Designing a minibinder for the ribonuclease P protein component

How can a small helical protein cover an oily surface that is surrounded by charged side chains? This site on the ribonuclease P protein component from Psychroflexus poses that problem, mixing hydrophobic helix and strand residues with arginines and lysines.

Target sequence: MAKQTIYKTERLKSRKAIDRLFSQRQFNKAFPLKLQYEITTNTHHQFAVVVPKRLHKHAVDRNKIKRQIREAFRLQKHELQQKVHFNMMFIYTSPQQLQFEQIFKAVKRHISFLNQLKS

Starting binder, 67 residues: QEEEEDEGLTEEERRRRREELIADLTDLYAAWARIAGGSAAAIYDFRRRLRRLSDKELERKARDQLY

Modelled complex:
């Protein structure tokens, strides 16, 4: 229960970190998600989620997709096993509203990728 | 578009694509800025910086950030 809760400290809100992630080219792709990430000296992971307007014009659709990505990460974040902590930006890359299972699998692949990074 | 490849695009089409890329990049940045408590001034400043990029630089940035 607690290990799957998304705490306030896990929400990426730093403008400097977001600007840094937005300007750099360190990323992984697992359709329908792109992950931009950086290794940090923080004591916990932080993440944020975005669905681009160019792919989904209606806010209700974007909010639904965001909730699915957050839920998929919430259910699997305990599987992050690295000693380092990450800042993570998830970006939805599909023009379609895909099923939750596809989003769930993509998050799983990103977590596996992060666990394979040399730390 | 600064090269001979633009014989497939009119001047108007190049401007439209440029404006679309600027709009898409700005909207993406605004979504991230909203999470960080960013101001409208920061968003406008970001858009102004995009408008100073060449078409080639803008295409590269779109490729990196939007895809």
């Amino acid at each position: 229960m607690a290990k799957q809760t998304i705490y306030k400290t896990e929400r990426l809100k730093s403008r400097k970190a977001i600007d840094r992630l937005f300007s750099q080219r360190q990323f992984n792709k697992a359709f329908p998600l792109k992950l931009q990430y950086e290794i940090t000296t923080n004591t916990h992971h932080q993440f944020a989620v975005v669905v681009p307007k160019r792919l989904h014009k209606h806010a209700v659709d974007r909010n639904k997709i965001k909730r699915q990505i957050r839920e998929a990460f919430r259910l699997q974040k305990h599987e992050l096993q690295q000693k380092v902590h990450f800042n993570m930006m998830f970006i939805y890359t599909s023009p379609q509203q895909l099923q939750f299972e596809q989003i769930f699998k993509a998050v799983k692949r990103h977590i596996s990728f992060l666990n394979q990074l040399k730390s | 578009q600064e090269e001979e490849e633009d014989e497939g695009l009119t001047e108007e089409e190049r401007r439209r694509r440029r404006e679309e890329l600027i709009a898409d990049l700005t909207d993406l940045y605004a979504a991230w800025a909203r999470i960080a408590g960013g101001s409208a001034a920061a968003i406008y400043d970001f858009r102004r910086r995009l408008r100073r990029l060449s078409d080639k630089e803008l295409e590269r940035k779109a490729r990196d950030q939007l895809y």

All structures and outcomes here are computed predictions, with nothing measured. Each candidate is made from the best design so far and compared with it.

How would A42D change the binder's engagement with the target?

Result: Predicted engagement is about the same. Ala42, on the binder's second helix, only grazes target Arg15, whereas aspartate forms a salt bridge with it. The cost of taking both charges out of water may offset their attraction. The starting design stays.

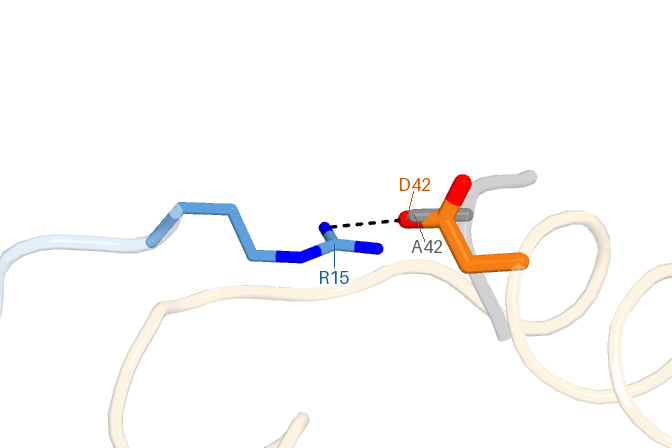
A42D beside target Arg15, with the old side chain gray, the new one orange and target residues blue. In every panel, a dashed line is a polar contact in that particular model; the description keeps to bonds found in a majority of the models.

What is the binding outcome of Y29H?

Result: Predicted binding is impaired. Tyr29, on the binder's first helix, hydrogen-bonds to target Asp19 and rests against target Phe22. The shorter histidine may fail to reach both, but its complex cannot be placed reliably, so this is uncertain. Tyrosine stays.

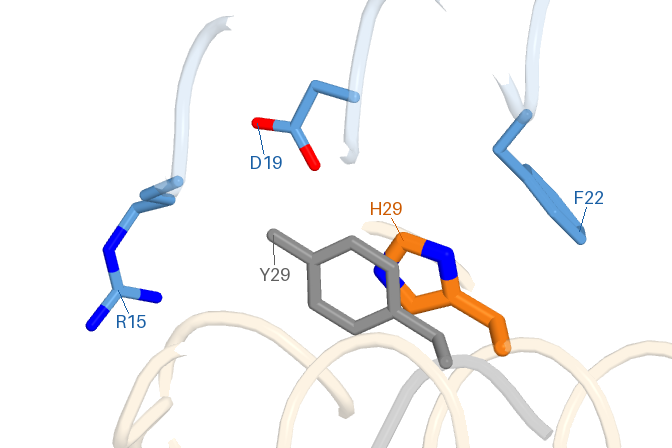
Y29H with target Arg15, Asp19 and Phe22.

Would you keep the candidate carrying L21Y and A36Y or drop it?

Result: Keep it; predicted binding improves greatly, making it the best design so far. Both mutations lie on the first helix. Binder position 21 has no lasting target contact before or after. Tyr36 retains alanine's contact with target Arg15, adds a hydrogen bond to it and reaches target Ile18. A ring tipped with a hydroxyl plausibly suits this mixed surface, though neither mutation is tested alone.

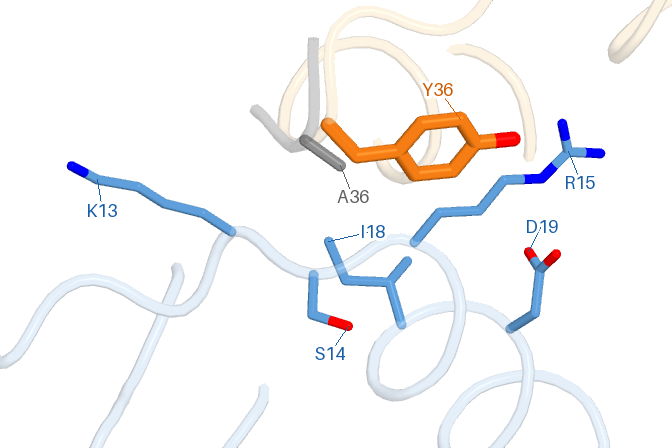
A36Y with target Ser14, Arg15 and Ile18.

How would Y67F affect engagement?

Result: Modelled engagement is essentially unchanged. The binder's terminal residue hydrogen-bonds to target Lys29 through the backbone with either ring, so the hydroxyl appears dispensable. The mutation is not adopted.

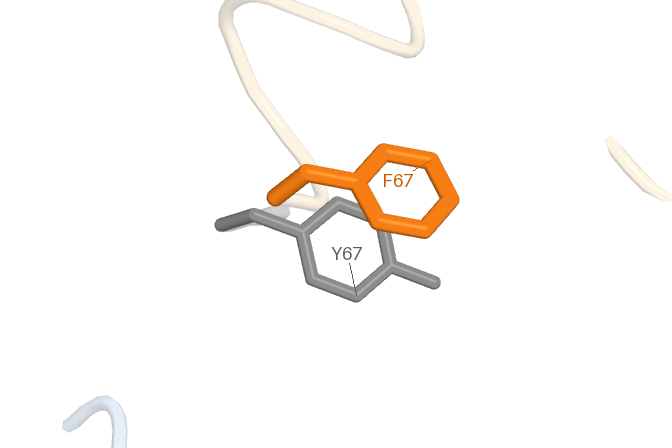
Y67F, with no target residue near enough to draw.

What does D27N do to binding?

Result: Predicted binding holds level. Asp27, on the binder's first helix, hydrogen-bonds to the backbone of target Lys53 and Arg54. Neutral asparagine lets go of that loop, while binder Arg60 meets target Arg25, possibly compensating. Aspartate stays.

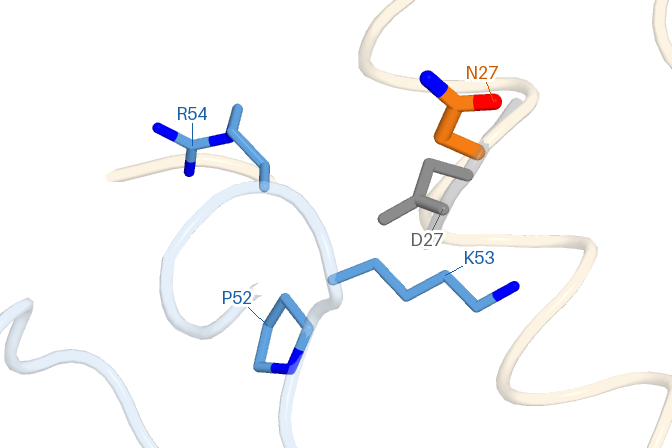
D27N beside target Pro52, Lys53 and Arg54.

Is A42Y worth keeping?

Result: Either way; predicted binding hardly shifts, and alanine stays. Tyrosine turns a glancing contact with target Arg15 into packing and a hydrogen bond, but binder Tyr36 loses its own bond to that arginine. One interaction seems simply to replace another.

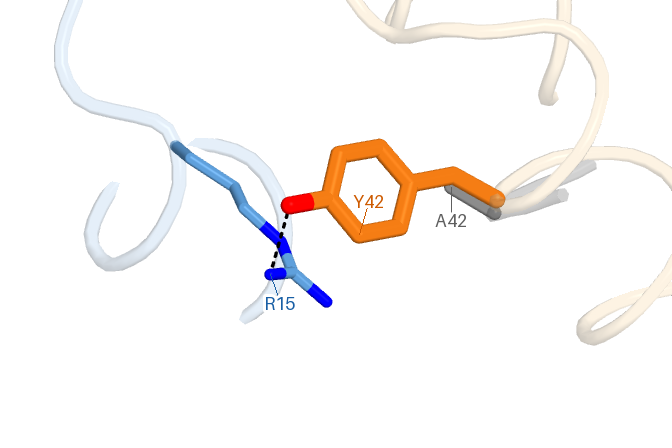
A42Y next to target Arg15.

How would Y29R change engagement?

Result: It weakens predicted engagement and is dropped. Arginine trades tyrosine's hydrogen bond to target Asp19 for a salt bridge and still touches target Phe22, while binder Tyr36 loses its bond to target Arg15. Together with the histidine result, this suggests that tyrosine's shape matters more here than charge pairing.

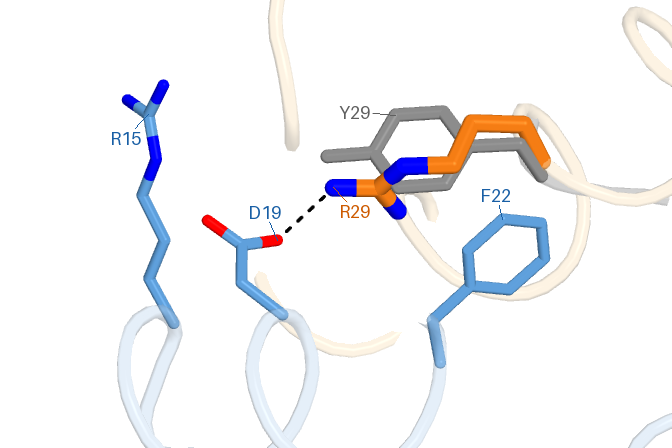
Y29R with target Arg15, Asp19 and Phe22.

How does binding fare with W32T and Q65T together?

Result: Computed binding is impaired, so neither is kept. Trp32, on the binder's first helix, spreads across target Ile18, Leu21, Phe22, Gln36, Val50, Met89 and Ile91. Threonine reaches only Phe22, Val50 and Met89. On the binder's third helix, Thr65 lacks glutamine's hydrogen bond to the backbone of target Phe22. Reduced hydrophobic burial is a likely cause, but the two effects cannot be separated.

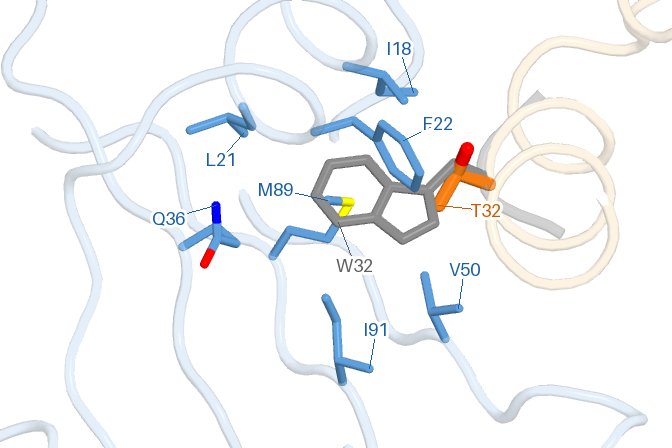
W32T among target Ile18, Phe22, Val50 and Met89.

Would you keep D27A or drop it?

Result: Either way; expected binding is about the same, and aspartate stays. Alanine gives up the hydrogen bonds to target Lys53 and Arg54, as asparagine does. These bonds apparently contribute little, perhaps because water can replace them.

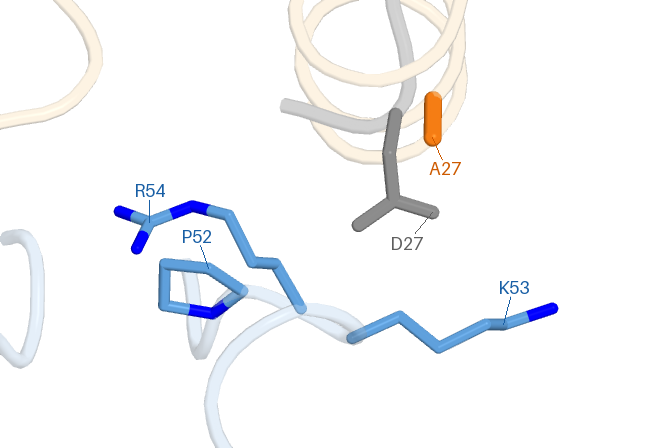
D27A beside target Pro52, Lys53 and Arg54.

How would L28V alter engagement?

Result: It strengthens predicted engagement, giving a new best design so far. On the binder's first helix, leucine touches target Phe22 and Pro52, whereas the smaller valine touches Phe22 and Val50. The binder shifts, bringing its Glu20 and Tyr21 against target Arg54 and parting its Tyr29 from target Asp19. A compact side chain may let the helix settle more favorably.

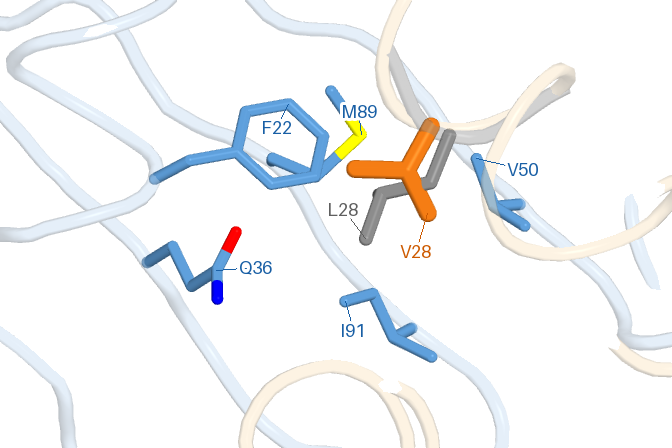
L28V near target Phe22 and Val50, with the old binder overlaid on the new pose.

What is the binding outcome of Q65W?

Result: Predicted binding is about unchanged, so glutamine stays. Tryptophan exchanges hydrogen bonds to target Gln36 and the Phe22 backbone for packing against target Leu21, Phe22 and Gln36. The added burial may only balance the lost polar contacts.

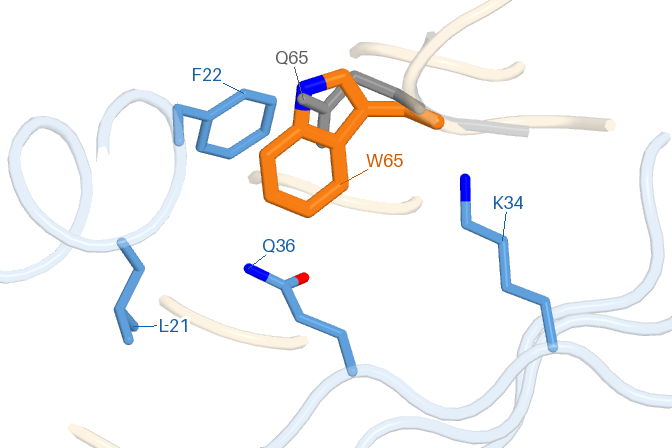
Q65W with target Leu21, Phe22, Lys34 and Gln36.

Should D24Q be kept or dropped?

Result: Drop it; predicted binding suffers. Asp24, on the binder's first helix, lies against target Pro52 and Lys53 and hydrogen-bonds to the backbone of Lys53 and Arg54. Glutamine merely brushes Arg54, and the binder moves. A short carboxylate probably fits this basic loop better than a longer, neutral amide.

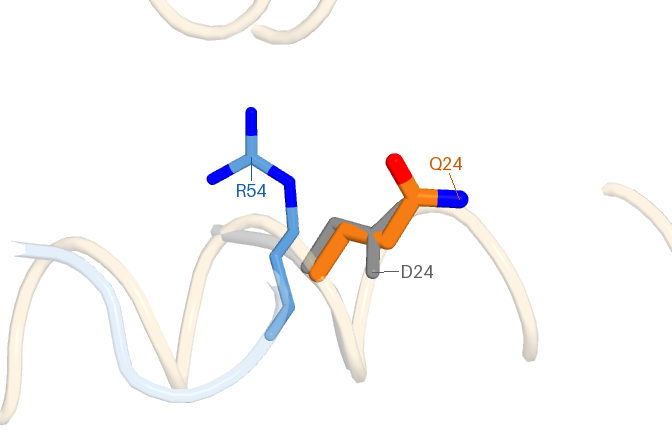
D24Q near target Arg54, with the old binder overlaid on the new pose.

How would W32F change engagement?

Result: Modelled engagement stays about level, and tryptophan is retained. The binder repositions, and the smaller ring keeps target Ile18 and Met89 while exchanging its other partners for Phe22, Ala48, Val50 and Ile91. Binder Glu20 and Tyr21 leave target Arg54, but binder Asp24 gains a salt bridge to it. Either aromatic ring seems able to cover this hydrophobic patch.

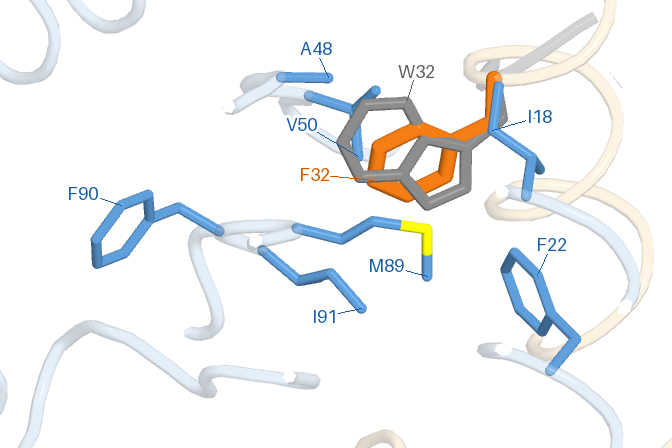
W32F among target Ile18, Phe22, Val50 and Met89, with the old binder overlaid on the new pose.

What does E20R do to binding?

Result: Predicted binding is impaired, so glutamate stays. Glu20, on the binder's first helix, leans on target Arg54 and forms a salt bridge with target Lys57. Arginine holds neither contact, and the binder shifts. Repulsion from this positive loop is a reasonable explanation.

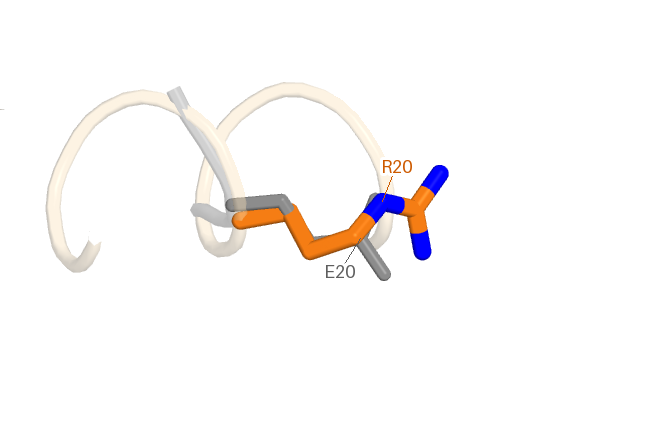
E20R, with the old binder overlaid on the new pose and no target residue close enough to show.

Would you keep A23R or drop it?

Result: Drop it; computed binding suffers. Ala23, on the binder's first helix, skims target Lys53, while arginine finds no stable partner. The binder moves, and its Glu20 and Tyr21 lose target Arg54. Positive charge near the loop may again be responsible.

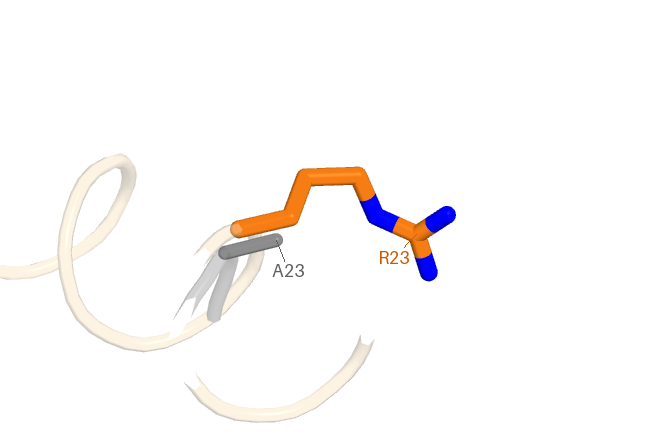
A23R, with the old binder overlaid on the new pose and no target residue within drawing range.

How would Q65F affect engagement?

Result: It strengthens predicted engagement, and this becomes the best design so far. Phenylalanine gives up glutamine's hydrogen bonds but nestles against target Phe22, Phe27 and Gln36. Binder Trp32 gains a hydrogen bond to target Gln36, and binder Leu66 and Tyr67 gain backbone bonds to target Arg54 and Lys34, respectively. Tryptophan at position 65 misses target Phe27 and brings no gain, so the ring's particular fit probably matters.

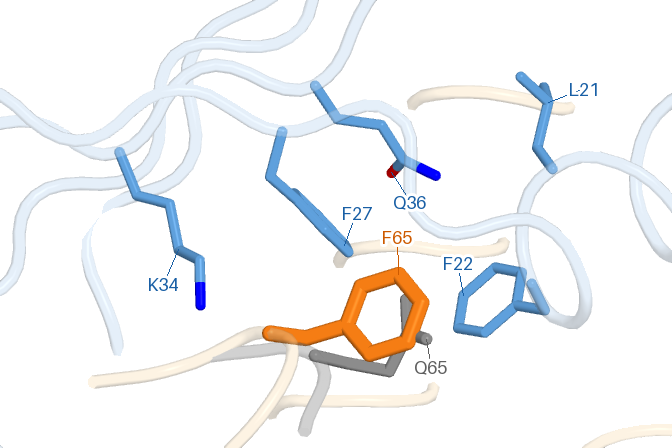
Q65F with target Phe22, Phe27 and Gln36.

How does binding fare with A33L and Y36F together?

Result: Predicted binding is impaired, and both are dropped. On the binder's first helix, Leu33 makes fuller contact with target Ile18 than alanine does. Phe36 still lies against target Ala17, Ile18 and Leu21, but lacks tyrosine's hydrogen bonds to target Glu38 and Asn87 and its backbone bond with Ser14. The missing hydroxyl is a plausible cause, although the bulkier leucine may contribute.

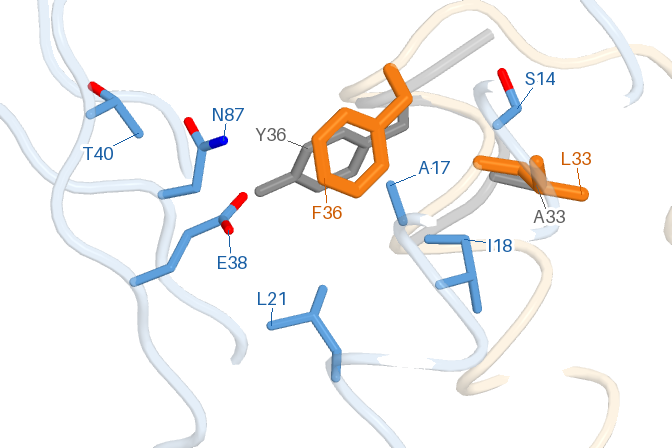
Y36F and A33L with target Ile18, Glu38 and Asn87.

Would you keep the candidate combining E19R and A42D?

Result: Drop it; predicted binding suffers greatly. Binder Asp42 forms a salt bridge with target Arg15, where alanine now has no lasting contact. Position 19, on the binder's first helix, has no steady partner in either form. The binder shifts, losing contacts with target Pro52 and Arg54. The charge reversal may disfavor that loop from a distance, but A42D is tested alone only in the starting design, so either mutation could be responsible.

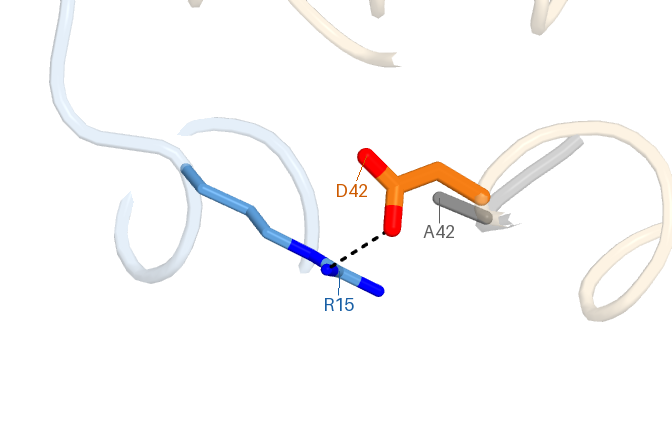
A42D beside target Arg15, with the old binder overlaid on the new pose.

How would A42D with R52G change engagement?

Result: It greatly weakens predicted engagement, and neither is kept. Binder Asp42 again pairs with target Arg15, and the binder again slips from target Pro52 and Arg54. Position 52, on the binder's second helix, has no stable target contact as arginine or glycine. Glycine could loosen that helix, or the new salt bridge could draw the binder out of place; the contacts do not settle it.

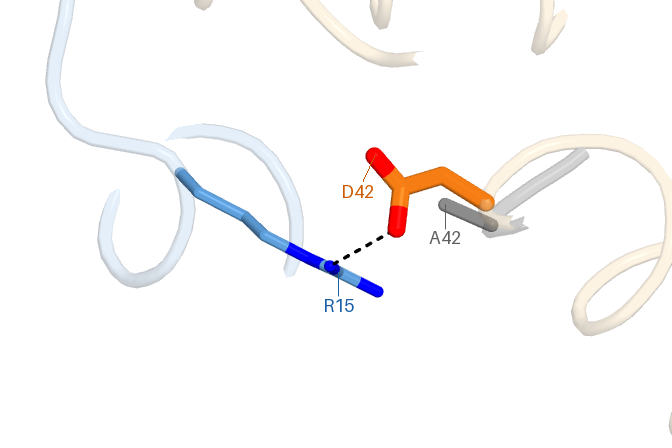
A42D and target Arg15, with the old binder superimposed on the new pose.

The best design overall carries L21Y, L28V, A36Y and Q65F. It is predicted to bind far better than the start, with a confidently modelled interface.

Its sequence: QEEEEDEGLTEEERRRRREEYIADLTDVYAAWARIYGGSAAAIYDFRRRLRRLSDKELERKARDFLY

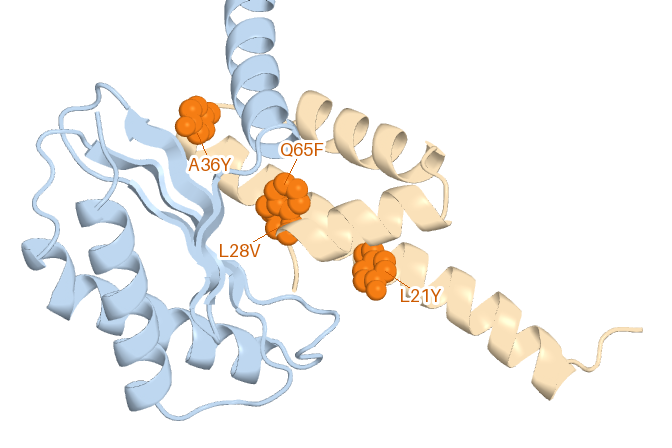
The whole complex, with the target pale blue, the binder pale orange and side chains changed from the start as orange spheres.

What does this target want from a binder? The predictions favor a hydrophobic center built from a compact Val28, an aromatic ring at binder position 32 (tryptophan or phenylalanine), and Phe65 against target Phe22 and Phe27. Beside it, they prefer tyrosine at binder position 29 to histidine or arginine. They also favor designs with Tyr36, which combines packing with hydrogen bonds, although that position is only ever changed alongside another. Facing the target's basic loop, they favor acidic side chains at binder positions 20 and 24, while position 27 is tolerant where tested.

The predictions argue against arginine at binder positions 20 and 23, and against shrinking positions 32 and 65 together to threonine. They also give no reward for reaching target Arg15 from binder position 42: the added contacts bring no predicted gain alone, and both paired candidates with aspartate there fare far worse.